# Minibinder design review: the MYND-type domain-containing protein of Aureoumbra lagunensis

The target is a MYND-type domain-containing protein from Aureoumbra lagunensis.

Target sequence: MQDDADAQCNLGYCYYNGHGVEQSYETALEFYRRAADKTSMYRDSFIECYIAGCGIDAANDIKLYRVLDRKARGGCRHAREYLREKASTNAQAAYRFSRYLRSQGDALAQEYFDRARNMGLDNLRNFPICASCGNVGLDVSLCGRCRRKYFCGPACIQKAWQVHRHECSRS

Starting binder: KPKFFSHPFLFGSKFAAELAKMVLKGRKAGKTVTEEQVVKLAKKIFGGKVSAEKIKKYLKVFRSLKKALKKQ

All structures and outcomes here are computed predictions, not laboratory measurements.

## L24M

Binder L24, in helix 1, becomes the more flexible methionine. The starting design has no reliable placement on the target, so the leucine's contacts are unknown. Predicted binding is weaker, and the starting design remains the running best. The variant cannot be placed reliably either, so no contact explains the loss.

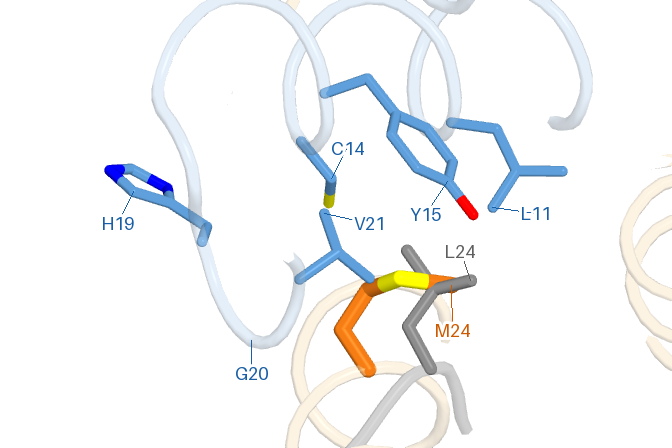
L24M near target L11, C14, Y15, H19, G20 and V21, with the old side chain gray, the new one orange and target residues blue. The close-ups each come from a single predicted structure, whose polar contacts are dashed; the text goes by what most predictions agree on, which may be fewer bonds.

## F11L

Leucine replaces the aromatic F11, a binder loop residue with no assignable contacts. The substitution is predicted to be tolerated, but brings no gain and is not kept. How the binder sits remains uncertain.

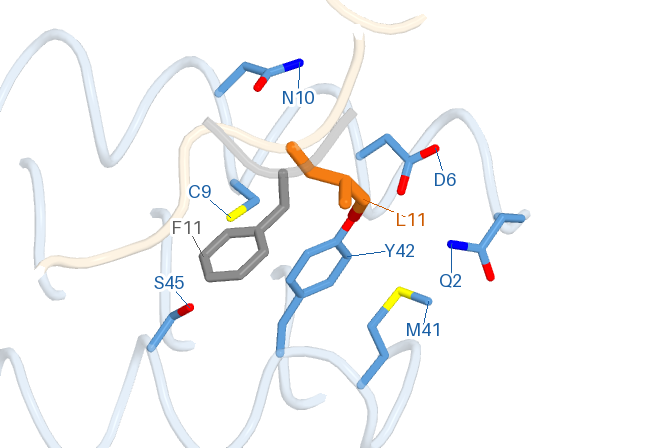
F11L with nearby target residues, including C9, N10, M41 and Y42.

## L65I

In helix 3, binder L65, whose partners are likewise unknown, becomes isoleucine. This is predicted to be advantageous, and the variant becomes the running best. The binder now takes a definite position, with I65 against target A7 and L11. Branching closer to the backbone may fit this hydrophobic helical surface better.

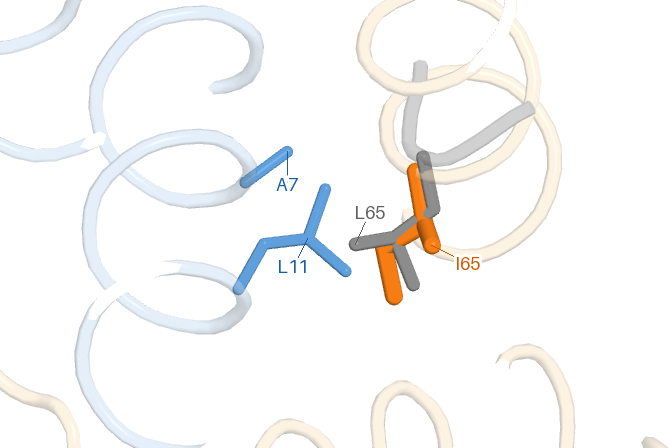
L65I beside target A7 and L11.

## I65S

Binder I65, resting on target A7 and L11, changes to the small, polar serine. Predicted binding is much weaker, so I65 stays. The binder no longer docks convincingly, probably because serine cannot cover those nonpolar side chains.

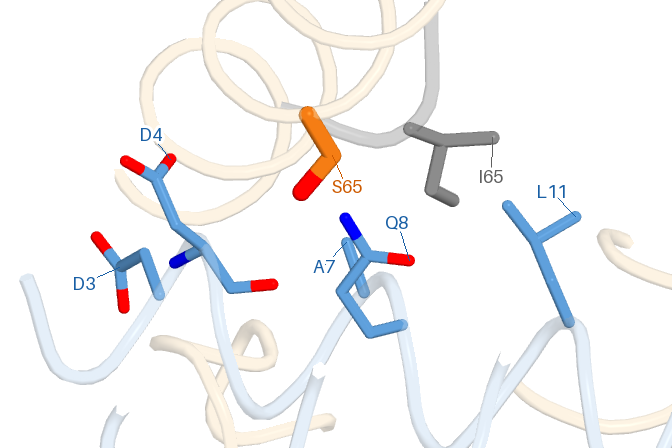
I65S, with the variant overlaid on the earlier pose, near target D3, D4, A7, Q8 and L11.

## F9L

The binder's loop residue F9, which lies against target M41 and Y42, becomes leucine. Predicted binding is about the same, and the running best keeps F9. The leucine meets target Y13 instead, so one hydrophobic contact may be compensating for another. Binder A68 also loses touch with target Q8.

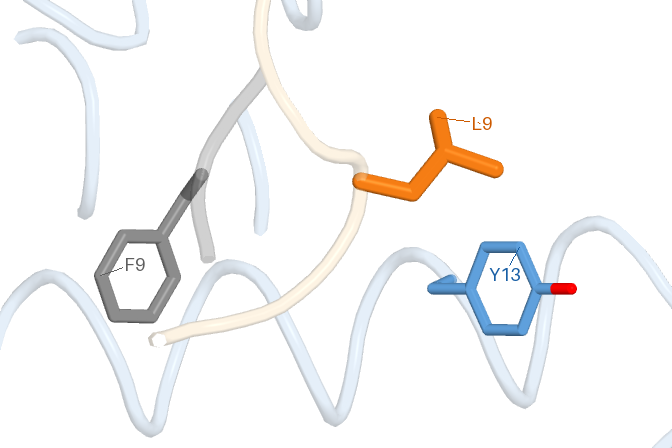
F9L beside target Y13, with the old binder overlaid on the new pose.

## L69Y

Tyrosine replaces binder L69, a helix 3 residue in contact with target L11. The substitution is predicted to be severely damaging and is dropped. The variant has no dependable docking position, suggesting that a bulky ring fits poorly where leucine meets the target helix.

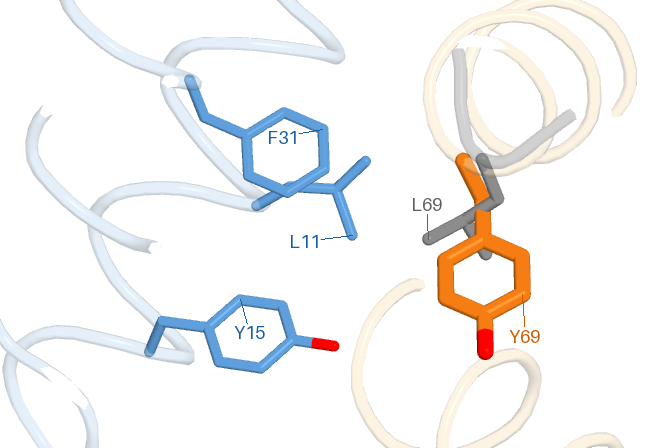
L69Y near target L11, Y15 and F31.

## L24F

In the running best, binder L24 nestles among target L11, C14, Y15 and V21. With phenylalanine in its place, predicted binding is much weaker, so L24 stays. The binder's placement becomes uncertain. Since methionine also fares worse in the starting design, this patch seems to need leucine's shape as well as its hydrophobicity.

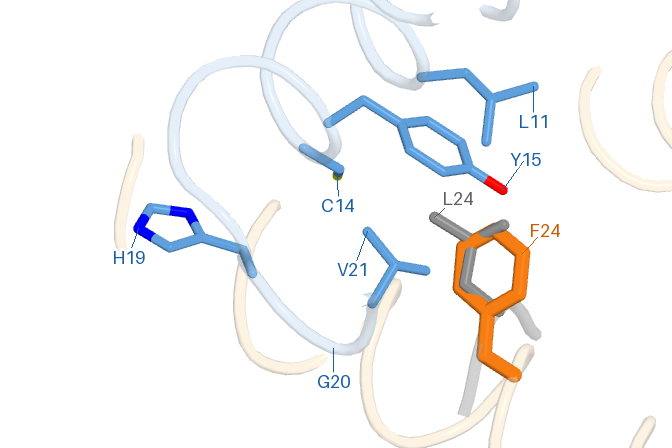
L24F among target L11, C14, Y15, H19, G20 and V21.

## A16G

Binder A16, in helix 1, only grazes target N10, and changing it to glycine removes its methyl group. Predicted binding is much stronger, making this variant, which also carries I65, the running best.

G16 still just brushes N10. The new contacts appear elsewhere: binder P2 meets target Y25, and binder F4 meets target Y16 and C49. Glycine usually destabilizes helices, but here the added room or flexibility may let the binder's N-terminal loop settle.

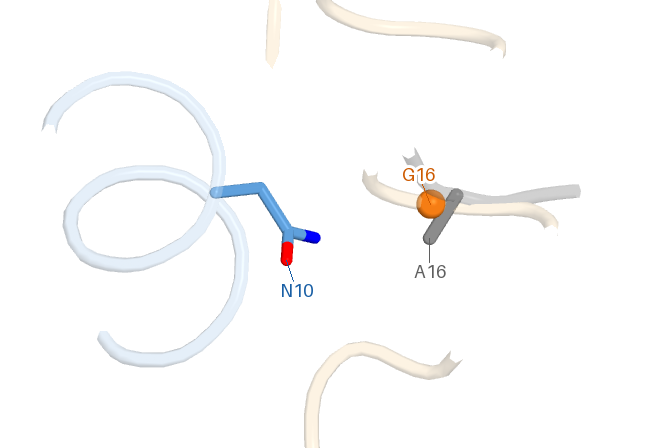
A16G beside target N10.

## G16T

Binder G16, at the edge of contact with target N10, becomes the beta-branched threonine. This is predicted to be highly damaging, and G16 is retained. Threonine makes fuller contact with N10, but binder P2 leaves target Y25. Bulk here may shift the binder at the loop's expense.

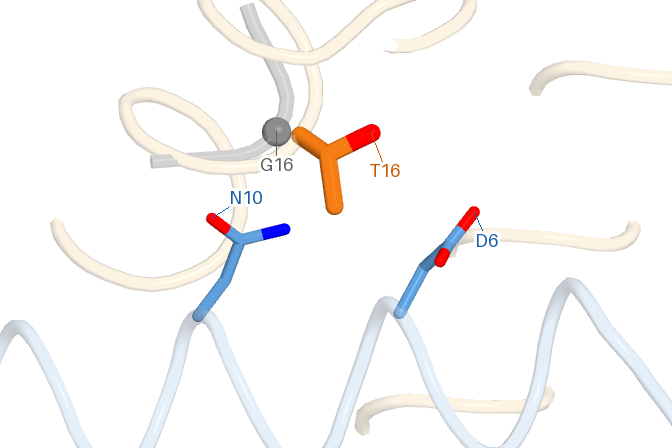
G16T near target D6 and N10.

## A17F

Next along helix 1, binder A17 lightly touches target N10 and C14. Substituting phenylalanine is predicted to be tolerated, leaving the running best unchanged.

The ring lies against target Y13, C14 and H19, and binder S64 gains a hydrogen bond to target D4. However, binder F4 loses target Y16 and C49, while binder F5 trades target A58 for Y16. The gains and losses plausibly cancel.

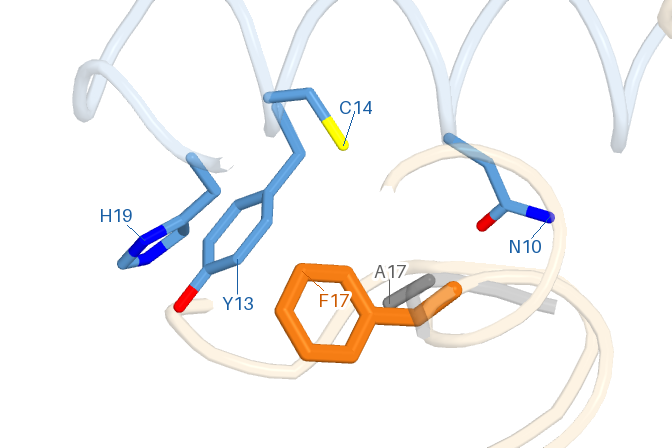
A17F with target N10, Y13, C14 and H19.

## F5W

The binder's loop residue F5, seated on target E48, I51, A58 and L64, grows to tryptophan. Predicted binding is weaker, so F5 stays. Tryptophan keeps the same partners, and binder F11 gains contact with target S45. The contacts do not explain the decline, though the larger ring may fit less comfortably.

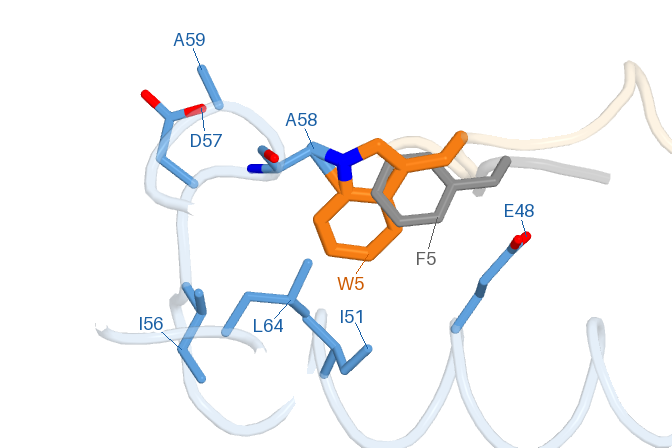
F5W with surrounding target residues, including E48, I51, A58 and L64.

## F9I

Binder F9, which rests on target Y13 in the current running best, becomes isoleucine. The substitution is predicted to be advantageous and joins G16 and I65 in the running best.

I9 contacts target M41 and Y42 and forms a backbone hydrogen bond with target S45. Binder F4 also reaches S45, and binder P8 meets target D44 and S45. Beta branching may steady the loop in a way that phenylalanine and leucine do not, although leucine's result comes from an earlier design.

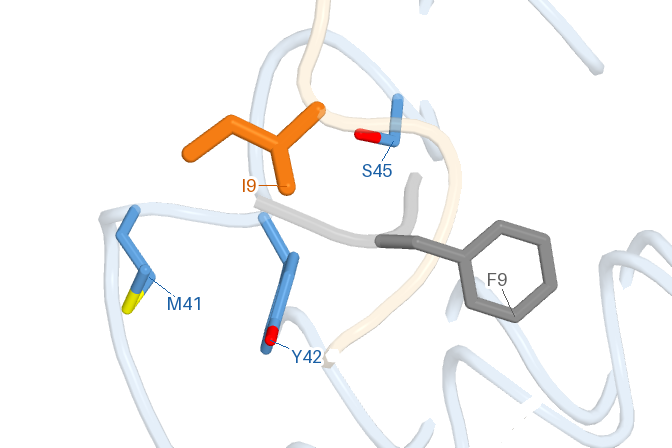
F9I near target M41, Y42 and S45, with the old binder overlaid on the new pose.

## G16Y

Tyrosine replaces binder G16, which still only skims target N10. Predicted binding is far weaker, and the variant is set aside. The ring makes no firmer contact with N10, while binder F4 loses target C49 and binder P8 loses target D44 and S45. As with alanine and threonine, a side chain here appears to hinder the loop's seating.

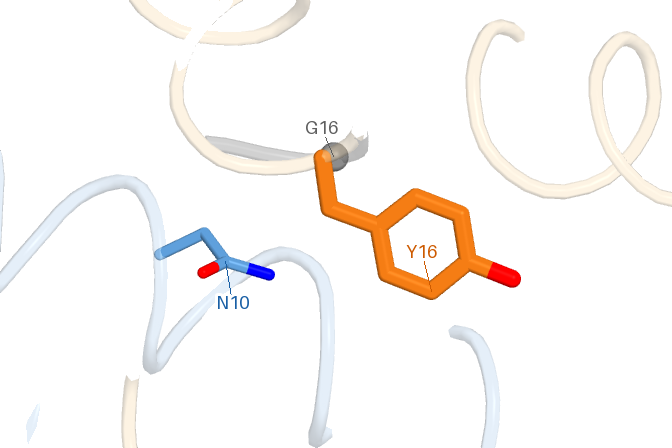
G16Y beside target N10.

## L69F

Binder L69, against target L11, becomes phenylalanine. The change is predicted to be severely damaging, so leucine remains. As with tyrosine, the binder has no trustworthy placement, which points to the ring itself, more than tyrosine's hydroxyl, as the likely problem.

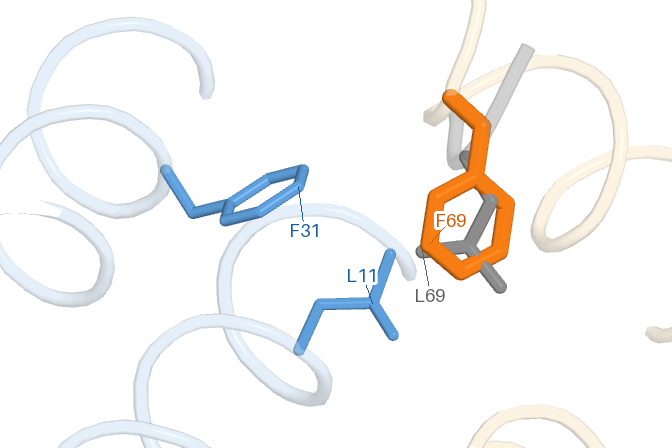
L69F near target L11 and F31.

## I9E

Binder I9 touches target M41 and Y42 and has a backbone hydrogen bond with target S45. Replacing it with glutamate makes predicted binding much weaker, and I9 is kept.

Glutamate finds no stable partner, probably because its charge suits this largely nonpolar patch poorly. Binder F4 and P8 lose target S45 and D44, respectively, and binder F5 loses its backbone hydrogen bond with target E48. A new contact between binder F11 and target C9 and a backbone hydrogen bond between binder K71 and target R34 do not compensate.

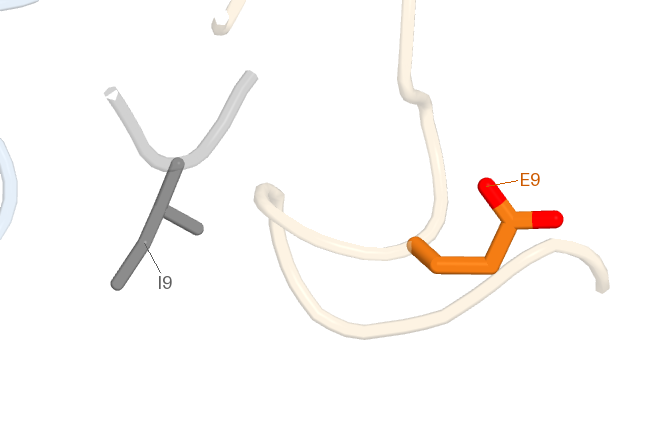
I9E, with the old binder overlaid on the new pose and no target residue close enough to draw.

## P2M

The binder's loop residue P2 sits against target Y25 and A52 and makes a backbone hydrogen bond with target Y16. Methionine here is predicted to be damaging and is not adopted.

Of those partners, only A52 remains. Binder F5 and S6 lose their backbone hydrogen bonds with target E48, and binder P8 leaves target S45. Proline's rigidity may help keep the whole segment aligned.

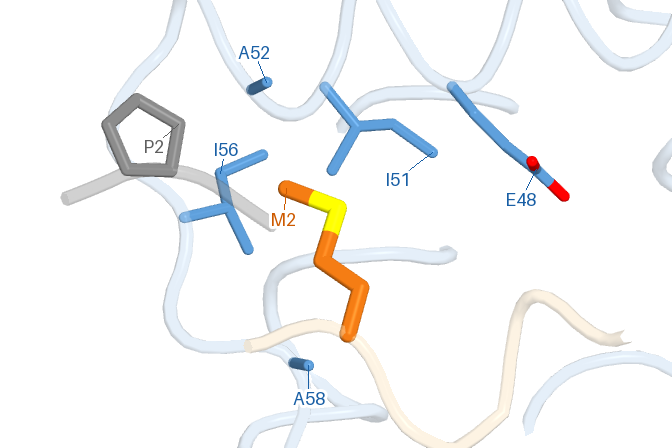
P2M near target E48, I51, A52, I56 and A58, with the old binder overlaid on the new pose.

## F4P

In the same loop, binder F4, which spans target Y16, S45, E48 and C49, becomes proline. Predicted binding is weaker, and F4 stays.

Proline makes only glancing contact with target Y16, Y25 and A52. Binder P2 loses target A52 and its backbone hydrogen bond with Y16, and binder F5 loses its backbone hydrogen bond with target E48. Both the missing aromatic ring and the constrained backbone could contribute.

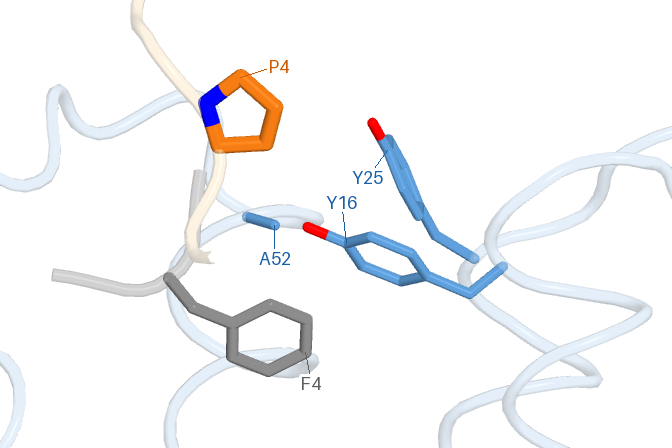
F4P near target Y16, Y25 and A52, with the old binder overlaid on the new pose.

## The design with F9I, A16G and L65I

Best design overall: KPKFFSHPILFGSKFGAELAKMVLKGRKAGKTVTEEQVVKLAKKIFGGKVSAEKIKKYLKVFRSIKKALKKQ

With these three substitutions, predicted binding is much stronger than at the start, and the interface is modelled with confidence.

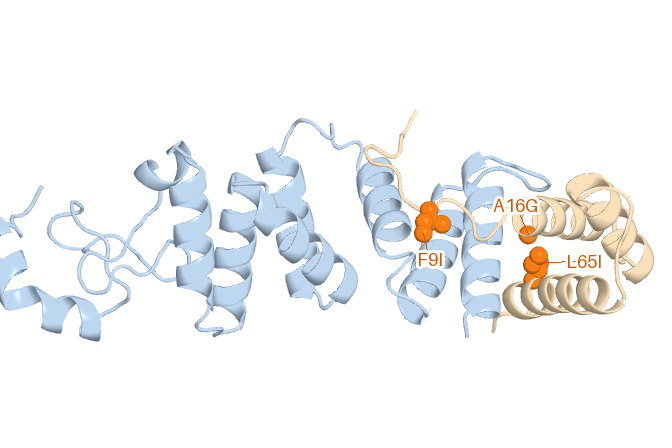
The final complex, with the target pale blue, the binder pale orange and the side chains that differ from the start as orange spheres.

## What this target wants from a binder

The predictions favor a closely fitted, largely hydrophobic N-terminal loop. Binder P2 supplies a rigid ring against target Y25 and A52. Phenylalanine suits binder position 4, against target Y16 and C49, and position 5, against target I51, A58 and L64. Isoleucine is the best residue tried at position 9, beside target M41 and Y42. Backbone hydrogen bonds also tie this loop to target N10, Y16, Y32, S45 and E48.

On the binder's helices, the predictions favor branched aliphatic side chains around target L11: leucine at 24 and 69, and isoleucine at 65. Position 16 does best as glycine, apparently by letting contacts form elsewhere. Binder K60 and K67 form modelled salt bridges with target D3 and D4, respectively, though no variant tests their value.

The predictions argue against aromatic rings at binder positions 24 and 69, methionine at 2 or 24, proline at 4, tryptophan at 5, glutamate at 9, serine at 65 and added bulk at 16.